# Editing a minibinder against 3-hydroxyacyl-ACP dehydratase

The target was 3-hydroxyacyl-ACP dehydratase from Bacteroidia, an enzyme of fatty acid synthesis. Its site comprised an exposed strand, a helix and the surrounding loops, faced by a 63-residue binder with two helices and one strand.

Target sequence: MMTLPHTTNGLIPQKHPFVLVDQIISVSDKITICHFTVPENHPLVDNGKLSEGGLVENIAQTAAAGNGYQAKELGMEVPIGFIAGIKKVKIIRLPDVLSILKTIVTQENRVMDYNLIKGEVFLNDELIASCNMKIYCPS

Starting binder: GRARNRPPTREERQRWLDLQSELTREIREINANGGEDAEIVPVRAWPPMSDEELERFLEAIRR

Predicted complex (target, then binder):
């Protein structure tokens, strides 16, 4: 019975400074939406911008936050996941520090222990990055 | 039973950062060459993990 929006503290296994999501905004059957304000001193900030790896990790952590929310709703432990593959990666623009990112993760399929997701990152309602991601989440 | 869920050490954090740098280089190469259909198969976890944990994970997914 967790009220949204909610801080992602306790919903993902990562701890500062490796956190790349701040709030979970909504969770439905297949869609998770999170927000992230890019910190000035994040390890994946280079030359005042969040790196390509940071954007992909933001997508992965958005998926993790959705899984963590659902686990908490069932009284279960937060699951651990691993990026097992990334396809169709498109980086349009790297966001500046202090930018507020909106990331939408859509779960497209689950095959055995793999979640197949699409991730889309927006800045000011403009798409800045997207990919398809295969996440290994052993159960 | 969660002995392996402790906060990462400084060395584990640095390993994770190095892998993120490699991921960034691979993405840049793909985007520069127009290979959007190319697949990146990174060996990354969240949270950062020790070398032993990483090797166990790689064995599990290879089988």
């Amino acid at each position: 019975m967790m009220t949204l929006p909610h801080t992602t503290n306790g919903l993902i296994p990562q701890k500062h400074p490796f956190v790349l999501v701040d709030q979970i905004i909504s969770v439905s059957d297949k869609i998770t939406i999170c927000h992230f304000t890019v910190p000035e001193n994040h390890p994946l900030v280079d030359n005042g911008k969040l790196s390509e790896g940071g954007l992909v990790e933001n997508i992965a952590q958005t998926a993790a936050a959705g899984n963590g929310y659902q686990a908490k709703e069932l009284g279960m432990e937060v699951p651990i996941g691993f990026i097992a593959g990334i396809k169709k990666v498109k980086i349009i623009r790297l966001p500046d520090v202090l930018s507020i990112l909106k990331t939408i993760v859509t779960q497209e399929n689950r095959v055995m222990d793999y979640n197949l997701i699409k991730g889309e990152v927006f800045l000011n309602d403009e798409l800045i990055a997207s990919c398809n991601m295969k996440i290994y989440c052993p159960s | 039973g969660r002995a392996r869920n402790r906060p990462p050490t400084r060395e584990e954090r640095q390993r994770w950062l190095d892998l993120q740098s490699e991921l960034t280089r691979e993405i840049r190469e793909i985007n520069a060459n127009g290979g959007e259909d190319a697949e990146i198969v990174p060996v990354r976890a969240w949270p950062p993990m020790s070398d032993e944990e990483l090797e166990r994970f790689l064995e599990a997914i290879r089988r």

All structures and changes in binding were computed, and none was checked by measurement. Each trial edited the best design so far, called the incumbent.

## Trial 1: Ala38 to Glu

Binder Ala38, in a loop, grazed target Ile86, Lys87 and Lys88. Glutamate was about level by the score and was not kept. It formed no salt bridge with either lysine, suggesting that nearby opposite charge was not enough.

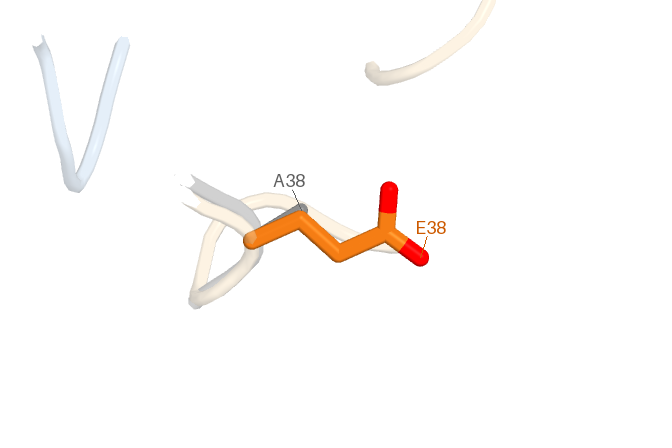
Ala38 to Glu, with the old side chain gray and the new orange; target residues, blue in close-ups, were too distant to draw here. The close-ups each come from a single predicted structure, whose polar contacts are dashed; some don't hold up in repeat predictions, and the text doesn't count them.

## Trial 2: Phe57 to Met

Phe57, in the binder's second helix, rested against target Phe82 and Tyr136. Predicted stability hardly changed, and the starting design stayed. Methionine retained only the Phe82 contact, so a flexible hydrophobic group apparently sufficed.

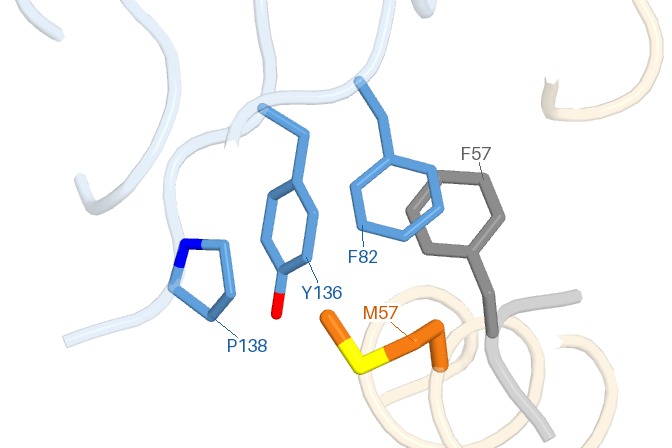
Phe57 to Met beside target Phe82, Tyr136 and Pro138.

## Trial 3: Arg44 to Ile and Ala45 to Pro

On the binder's strand, Arg44 brushed target Phe82 and Ile83, while Ala45 lay against Phe82. The pair was predicted to stabilize the complex and was carried forward.

Neither new residue made much contact, but binder Pro47 and Phe57 reached target Ile80, and binder Leu58 met target Phe82. Isoleucine favors extended backbones and proline restricts rotation, so together they may have organized this segment.

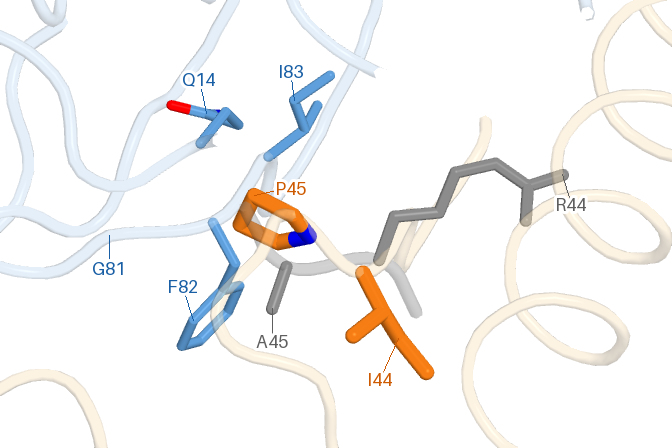
Arg44 to Ile and Ala45 to Pro near target Gln14, Gly81, Phe82 and Ile83.

## Trial 4: Gln20 to His and Pro42 to Ala

Gln20, in the binder's first helix, touched target Leu44 and hydrogen-bonded to Glu57; binder Pro42, on the strand, skimmed target Ile83. The result was superior by the score and became the incumbent.

His20 preserved both interactions and added packing against target Glu57, while Ala42 made only light contact. The polar ring may have fitted more snugly, or removing proline may have freed the strand to pair.

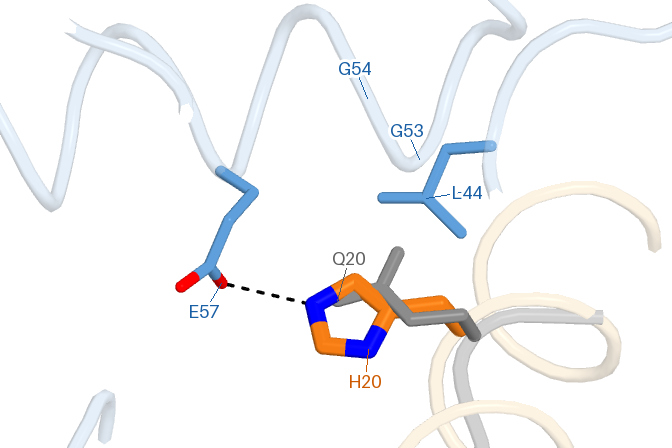
Gln20 to His among target Leu44, Gly53, Gly54 and Glu57.

## Trial 5: Glu39 to Trp and Met49 to Val

In the binder's loops, Glu39 leaned on target Lys87 and Met49 grazed target Ile80. These edits were predicted to destabilize the complex and were dropped.

Trp39 spread across target Gly85, Ile86, Lys87 and Lys134, but Val49 found no lasting partner. Binder Val43, Leu58 and Ile61 all left target Phe82, which perhaps outweighed the new packing.

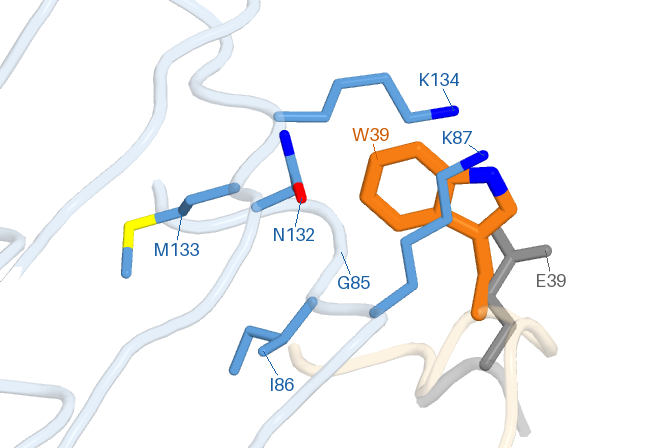
Glu39 to Trp with target Gly85, Ile86, Lys87 and Lys134.

## Trial 6: Trp46 to Ser

Trp46, just past the binder's strand, filled a pocket including target Gln14, Ala60, Ala64, Phe82 and Ile83, and its backbone bonded to Gly81. Serine was superior by the score and was adopted.

Ser46 kept that bond, added a side-chain hydrogen bond to the target Gly81 backbone, and bonded through its own backbone to target Gln14. Binder Pro45, Met49 and Leu54 settled onto target Phe82. Closer seating of the loop may have repaid the lost burial.

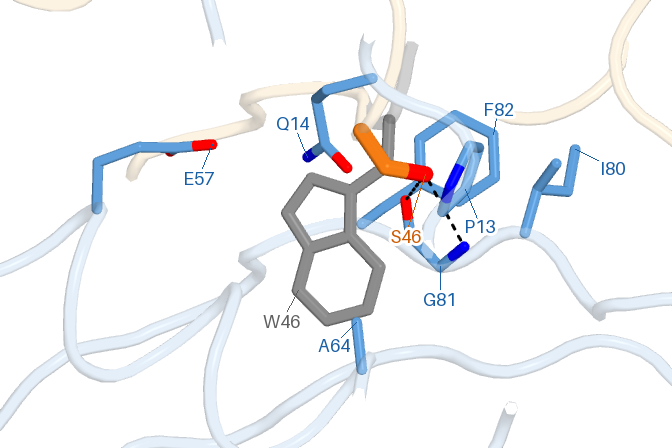
Trp46 to Ser amid target Gln14, Ala64, Gly81 and Phe82.

## Trial 7: Gly1 to Asn, Thr24 to Arg, Ala38 to Gln and Glu39 to Val

Thr24, in the binder's first helix, touched target Glu52 and hydrogen-bonded to the Gly53 backbone. Binder Gly1 and Ala38 made glancing contacts, and Glu39 met target Lys87. The set was inferior by the score and was discarded.

Arg24 gained a salt bridge to target Asp46 but lost the Gly53 bond, plausibly a poor exchange for a short, well-placed hydroxyl. Contacts at the other edited positions changed little.

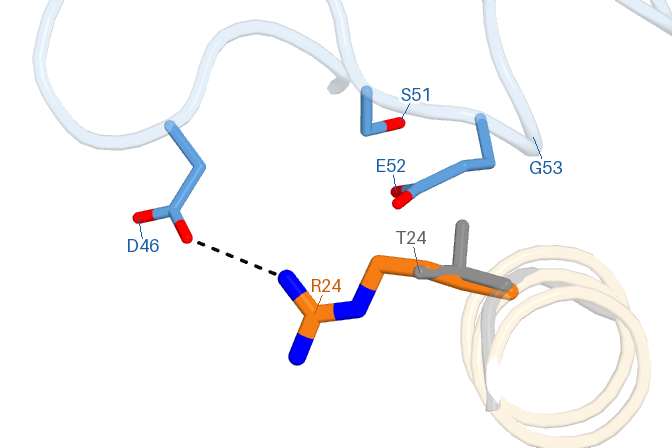
Thr24 to Arg near target Asp46, Ser51, Glu52 and Gly53.

## Trial 8: Leu54 to Tyr and Phe57 to Met

Both residues of the binder's second helix touched target Phe82, and Phe57 also reached target Ile80 and Pro138. The score was essentially unchanged, so the incumbent stood. Tyr54 disengaged, while Met57 lay against target Phe82, Tyr136 and Pro138, suggesting an adaptable surface.

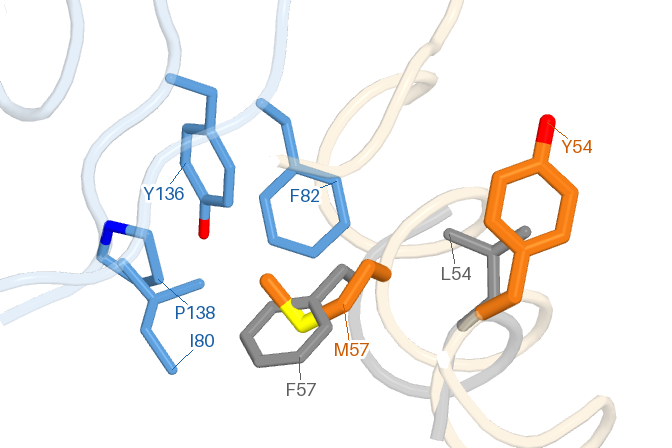
Phe57 to Met and Leu54 to Tyr with target Ile80, Phe82, Tyr136 and Pro138.

## Trial 9: Val41 to Pro, Ser46 to Leu, Pro47 to Glu and Phe57 to Arg

Binder Val41 skimmed target Ala84, Ser46 bonded to target Gln14 and Gly81, Pro47 met target Pro13, and Phe57 covered target Ile80, Phe82 and Pro138. The combination was predicted to destabilize the complex and was set aside.

Leu46 kept the backbone bonds but lacked the hydroxyl, and the other new residues made little or no contact. Losing that hydroxyl and placing charges beside hydrophobic surface were both plausible costs.

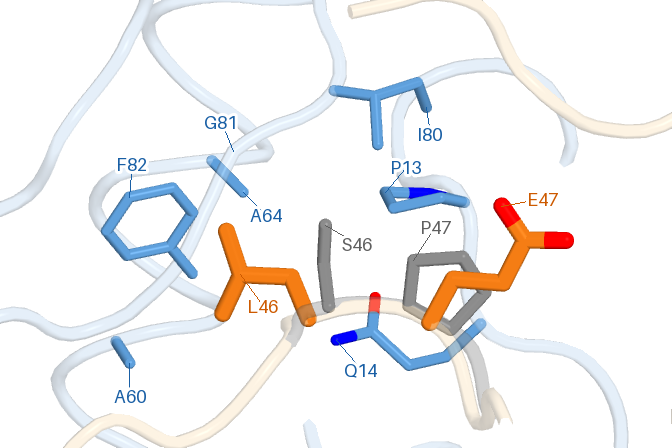
Ser46 to Leu and Pro47 to Glu near target Pro13, Gln14, Ile80 and Gly81.

## Trial 10: Glu36 to Trp and Pro48 to Tyr

In the binder's loops, Glu36 shared a backbone hydrogen bond with target Lys88, and Pro48 rested on target Phe18. This variant was far inferior by the score and was rejected.

Trp36 moved to target Lys90, and Tyr48 to target Gln14 and Lys15. Binder Ser46 lost its backbone bonds, suggesting that the added bulk displaced its loop.

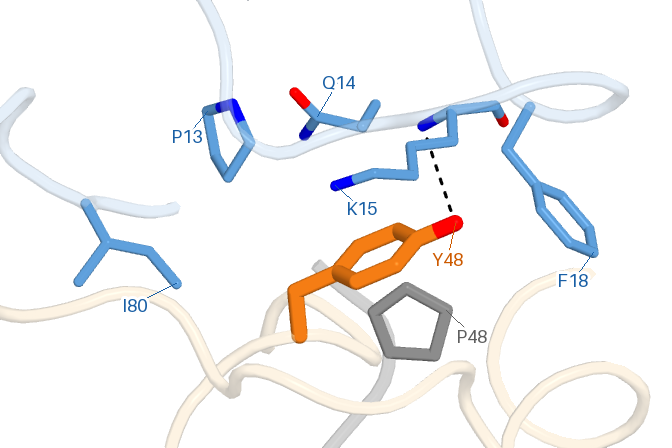
Pro48 to Tyr near target Gln14, Lys15 and Phe18, with the old binder overlaid on the new pose.

## Trial 11: Glu36 to Asn, Ile44 to Val, Pro45 to Val and Ala60 to Arg

Binder Glu36 and Ile44 paired with the backbones of target Lys88 and Ile83, respectively. Binder Pro45 touched target Phe82, and binder Ala60 met target Tyr114 and Tyr136. The edits were predicted to destabilize the complex greatly, and none was kept.

Arg60 hydrogen-bonded to target Tyr136, but both backbone pairings disappeared and Val45 only grazed target Phe82. A loosened strand, possibly from losing proline, was a likely cause.

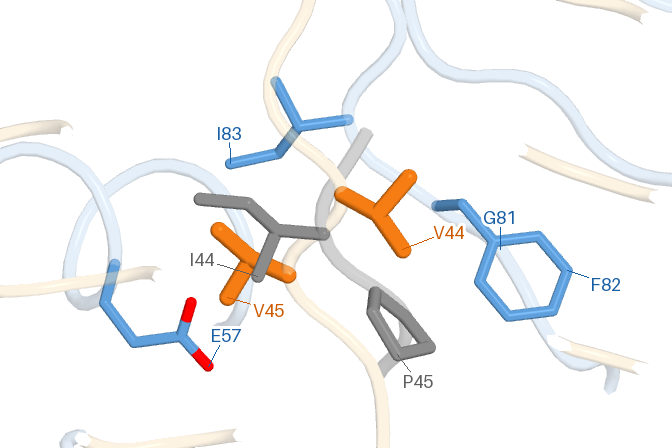
Ile44 to Val and Pro45 to Val with target Glu57, Gly81, Phe82 and Ile83.

## Trial 12: Arg2 to Pro and Glu22 to Arg

Binder Arg2 brushed target Glu77, Val78 and Ile80, while Glu22, on the first helix, had no regular partner. The pair was inferior by the score and was dropped.

Neither replacement engaged the target. Binder Ser46 lost its bonds to target Gly81, but the contacts did not explain how these edits brought that about.

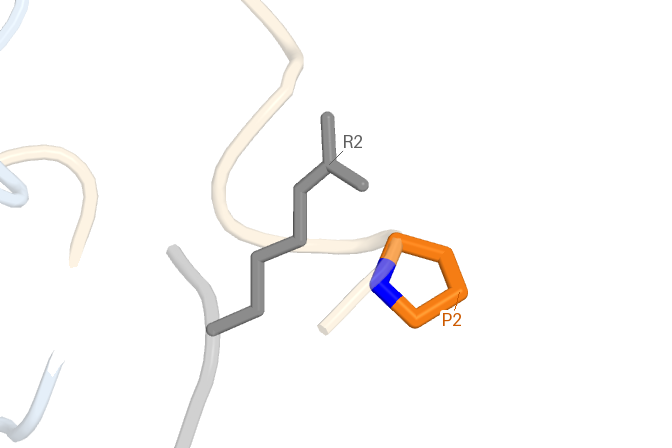
Arg2 to Pro, with the old binder overlaid on the new pose and no target residue near enough to draw.

## Trial 13: Glu36 to Gly and Ile61 to Met

Binder Glu36 paired with target Lys88. Ile61, late in the second helix, touched target Phe82 and Tyr136 and bonded through its backbone to Tyr114. Predicted stability was similar, and the incumbent remained.

Gly36 lost the pairing, and Met61 retained only target Tyr136. The Lys88 bond thus seemed dispensable, and its loss alone was unlikely to explain trials 10 and 11.

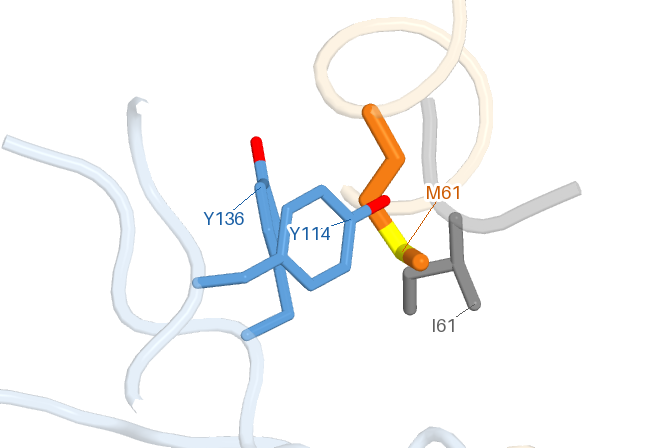
Ile61 to Met beside target Tyr114 and Tyr136, with the old binder overlaid on the new pose.

## Trial 14: Ile61 to Met

Binder Ile61, which contacted target Phe82, Tyr114 and Tyr136, was next edited alone. The variant roughly tied by the score and was not adopted. Met61 held target Tyr114 and Tyr136 while releasing Phe82, so that contact appeared optional from this position.

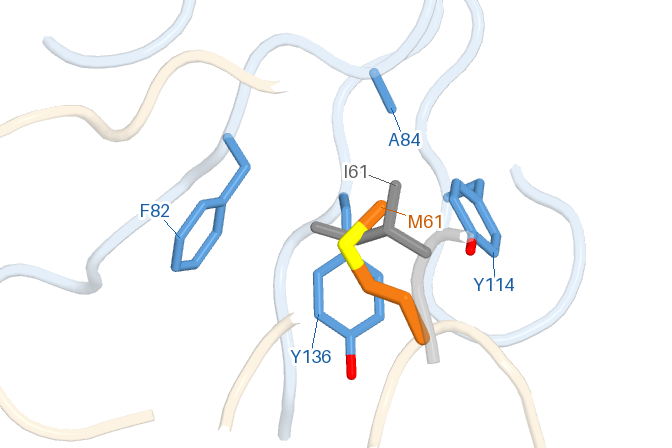
Ile61 to Met with target Phe82, Ala84, Tyr114 and Tyr136.

## Trial 15: His20 to Asn and Phe57 to Met

Binder His20 lay against target Leu44 and bonded to Glu57, while binder Phe57 covered target Ile80, Phe82 and Pro138. The pair was predicted to destabilize the complex and was discarded.

Asn20 abandoned target Glu57 for the Gly53 backbone, and Met57 kept only target Phe82. Since Met57 had been tolerated earlier, losing histidine was the likelier cause.

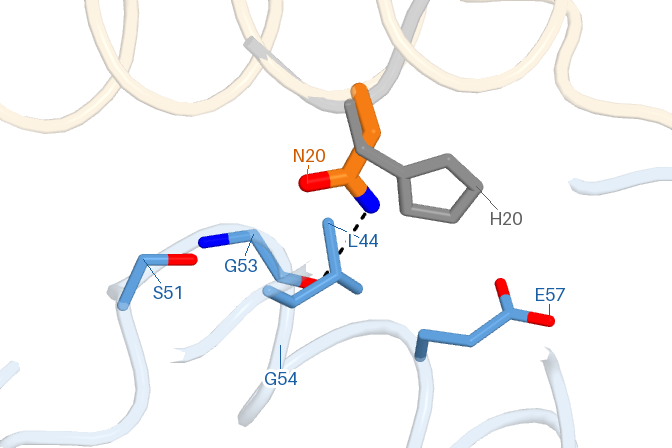
His20 to Asn among target Leu44, Ser51, Gly53 and Glu57.

## Trial 16: Arg13 to Met, His20 to Leu, Ile27 to His and Pro45 to Met

Along the binder's first helix, Arg13 met target Phe18, His20 met target Leu44 and Glu57, and Ile27 met target Glu52 and Val89. Binder Pro45 touched target Phe82. The design was far inferior by the score and was rejected.

It could not be placed reliably on the target, so its contacts were unknown. Removing a hydrogen-bonding ring while making a hydrophobic position polar may have spoiled the helix face.

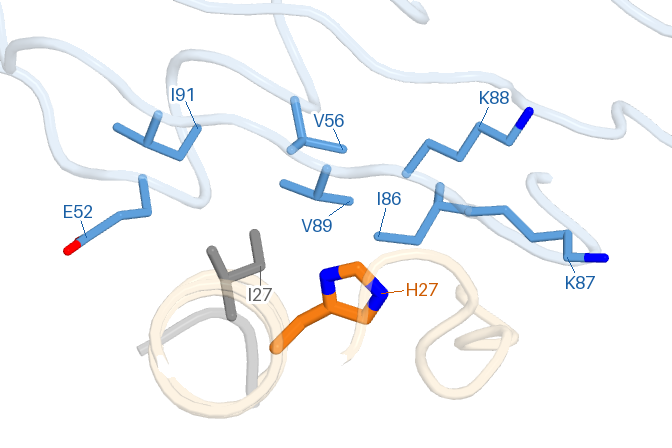
Ile27 to His with target Glu52, Val56, Val89 and Ile91.

## Trial 17: Ala38 to Ile, Ile44 to Val, Pro47 to His and Met49 to Trp

Binder Ala38 made only light contact, while Ile44, Pro47 and Met49 met target Ile83, Pro13 and Phe82, respectively. The set was predicted to destabilize the complex and was not kept.

Ile38 stayed peripheral and Val44 preserved the strand pairing. His47 and Trp49 both reached target Ile80 as binder Phe57 left it, so the larger rings may have crowded out existing packing.

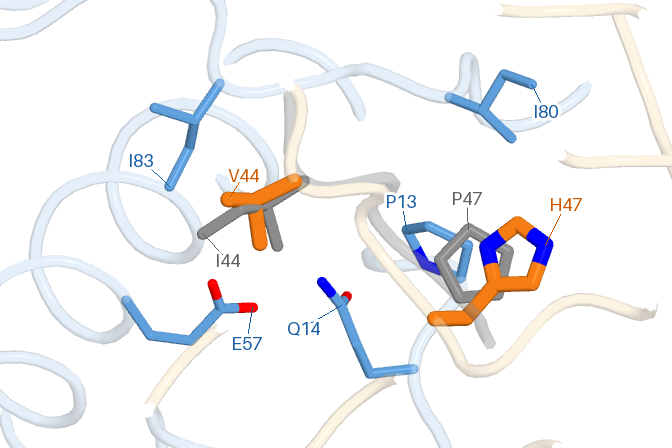
Ile44 to Val and Pro47 to His near target Pro13, Gln14, Ile80 and Ile83.

## Trial 18: Ala42 to Val and Ser46 to Thr

Binder Ala42 skimmed target Ile83 through Gly85, and Ser46 bonded to target Gln14 and Gly81. By the score the variant was inferior, leaving the incumbent in place.

Thr46 kept the hydrogen bonds and added packing, Val42 remained lightly engaged, and binder Ile61 left target Phe82. The contacts offered no clear explanation, though branching near the backbone might have been awkward.

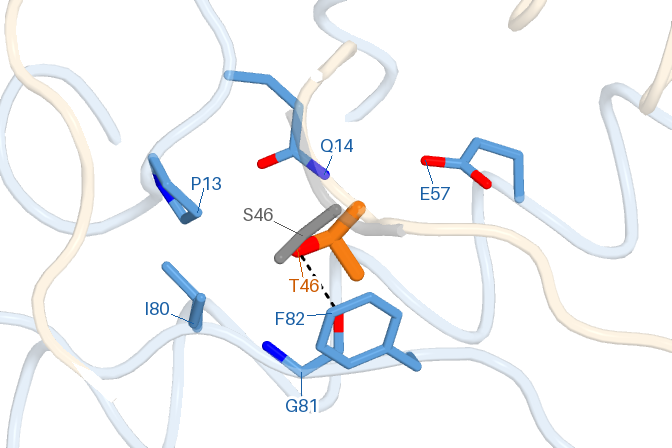
Ser46 to Thr beside target Pro13, Gln14, Gly81 and Phe82.

## Trial 19: Trp16 to Met, Glu39 to Tyr, Val43 to Trp and Leu54 to Tyr

Trp16, in the binder's first helix, touched target Phe18, Leu44 and Glu57. Binder Glu39 met target Lys87, Val43 grazed target Phe82 and Ile83, and Leu54 rested on target Phe82. The edits were predicted to stabilize the complex, and all were kept.

Tyr39 covered target Gly85 through Lys87 and hydrogen-bonded to Lys134, a bond Trp39 had lacked. Trp43 lay across target Phe82, Ala84 and Tyr136, and binder Ala42 gained backbone pairing with Ala84. Met16 retained only target Phe18, and Tyr54 disengaged. The aromatics along the strand were plausible contributors, though no edit was isolated.

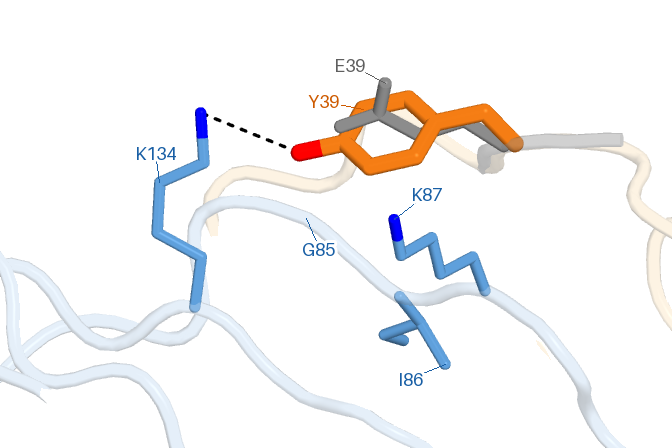
Glu39 to Tyr with target Gly85, Ile86, Lys87 and Lys134.

## The final design and what the predictions favored

The design from trial 19 was the overall best, far superior to the start by the score. It combined the edits of trials 3, 4, 6 and 19.

Final binder: GRARNRPPTREERQRMLDLHSELTREIREINANGGEDAYIVAWIPSPPMSDEEYERFLEAIRR

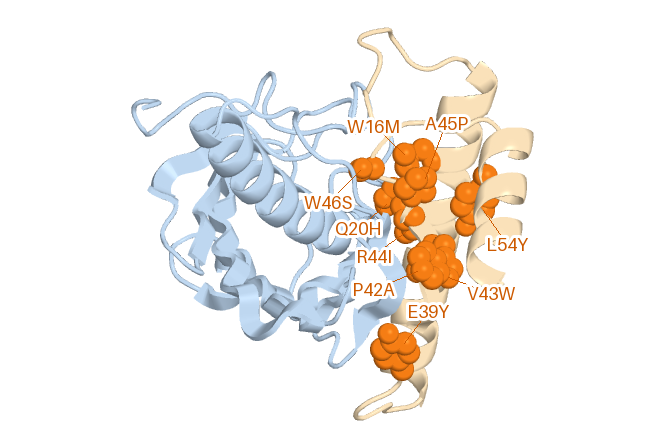
The final complex, with the target pale blue, the binder pale orange and side chains differing from the start as orange spheres.

The predictions favored a binder strand paired with the target's exposed strand, with binder Ile40, Ala42, Ile44 and Ser46 bonded to target Ile86, Ala84, Ile83 and Gly81, respectively. A small hydroxyl side chain at binder position 46 had the clearest support, as the only gain from a lone edit. Proline at 45, alanine at 42, tyrosine at 39 and tryptophan at 43 were favored within combinations.

On the binder's first helix, the preferred designs held histidine at 20 against target Glu57, threonine at 24 against target Gly53, and hydrophobic residues at 23 and 27. The second helix was more permissive, accepting methionine at 57 or 61.

The predictions disfavored combinations that put bulky or charged residues in the binder's loop at 46 to 49, placed arginine at 57, or replaced His20 or Thr24. New side-chain contacts tended to be favored when the backbone pairing and the packing around target Phe82 survived alongside them.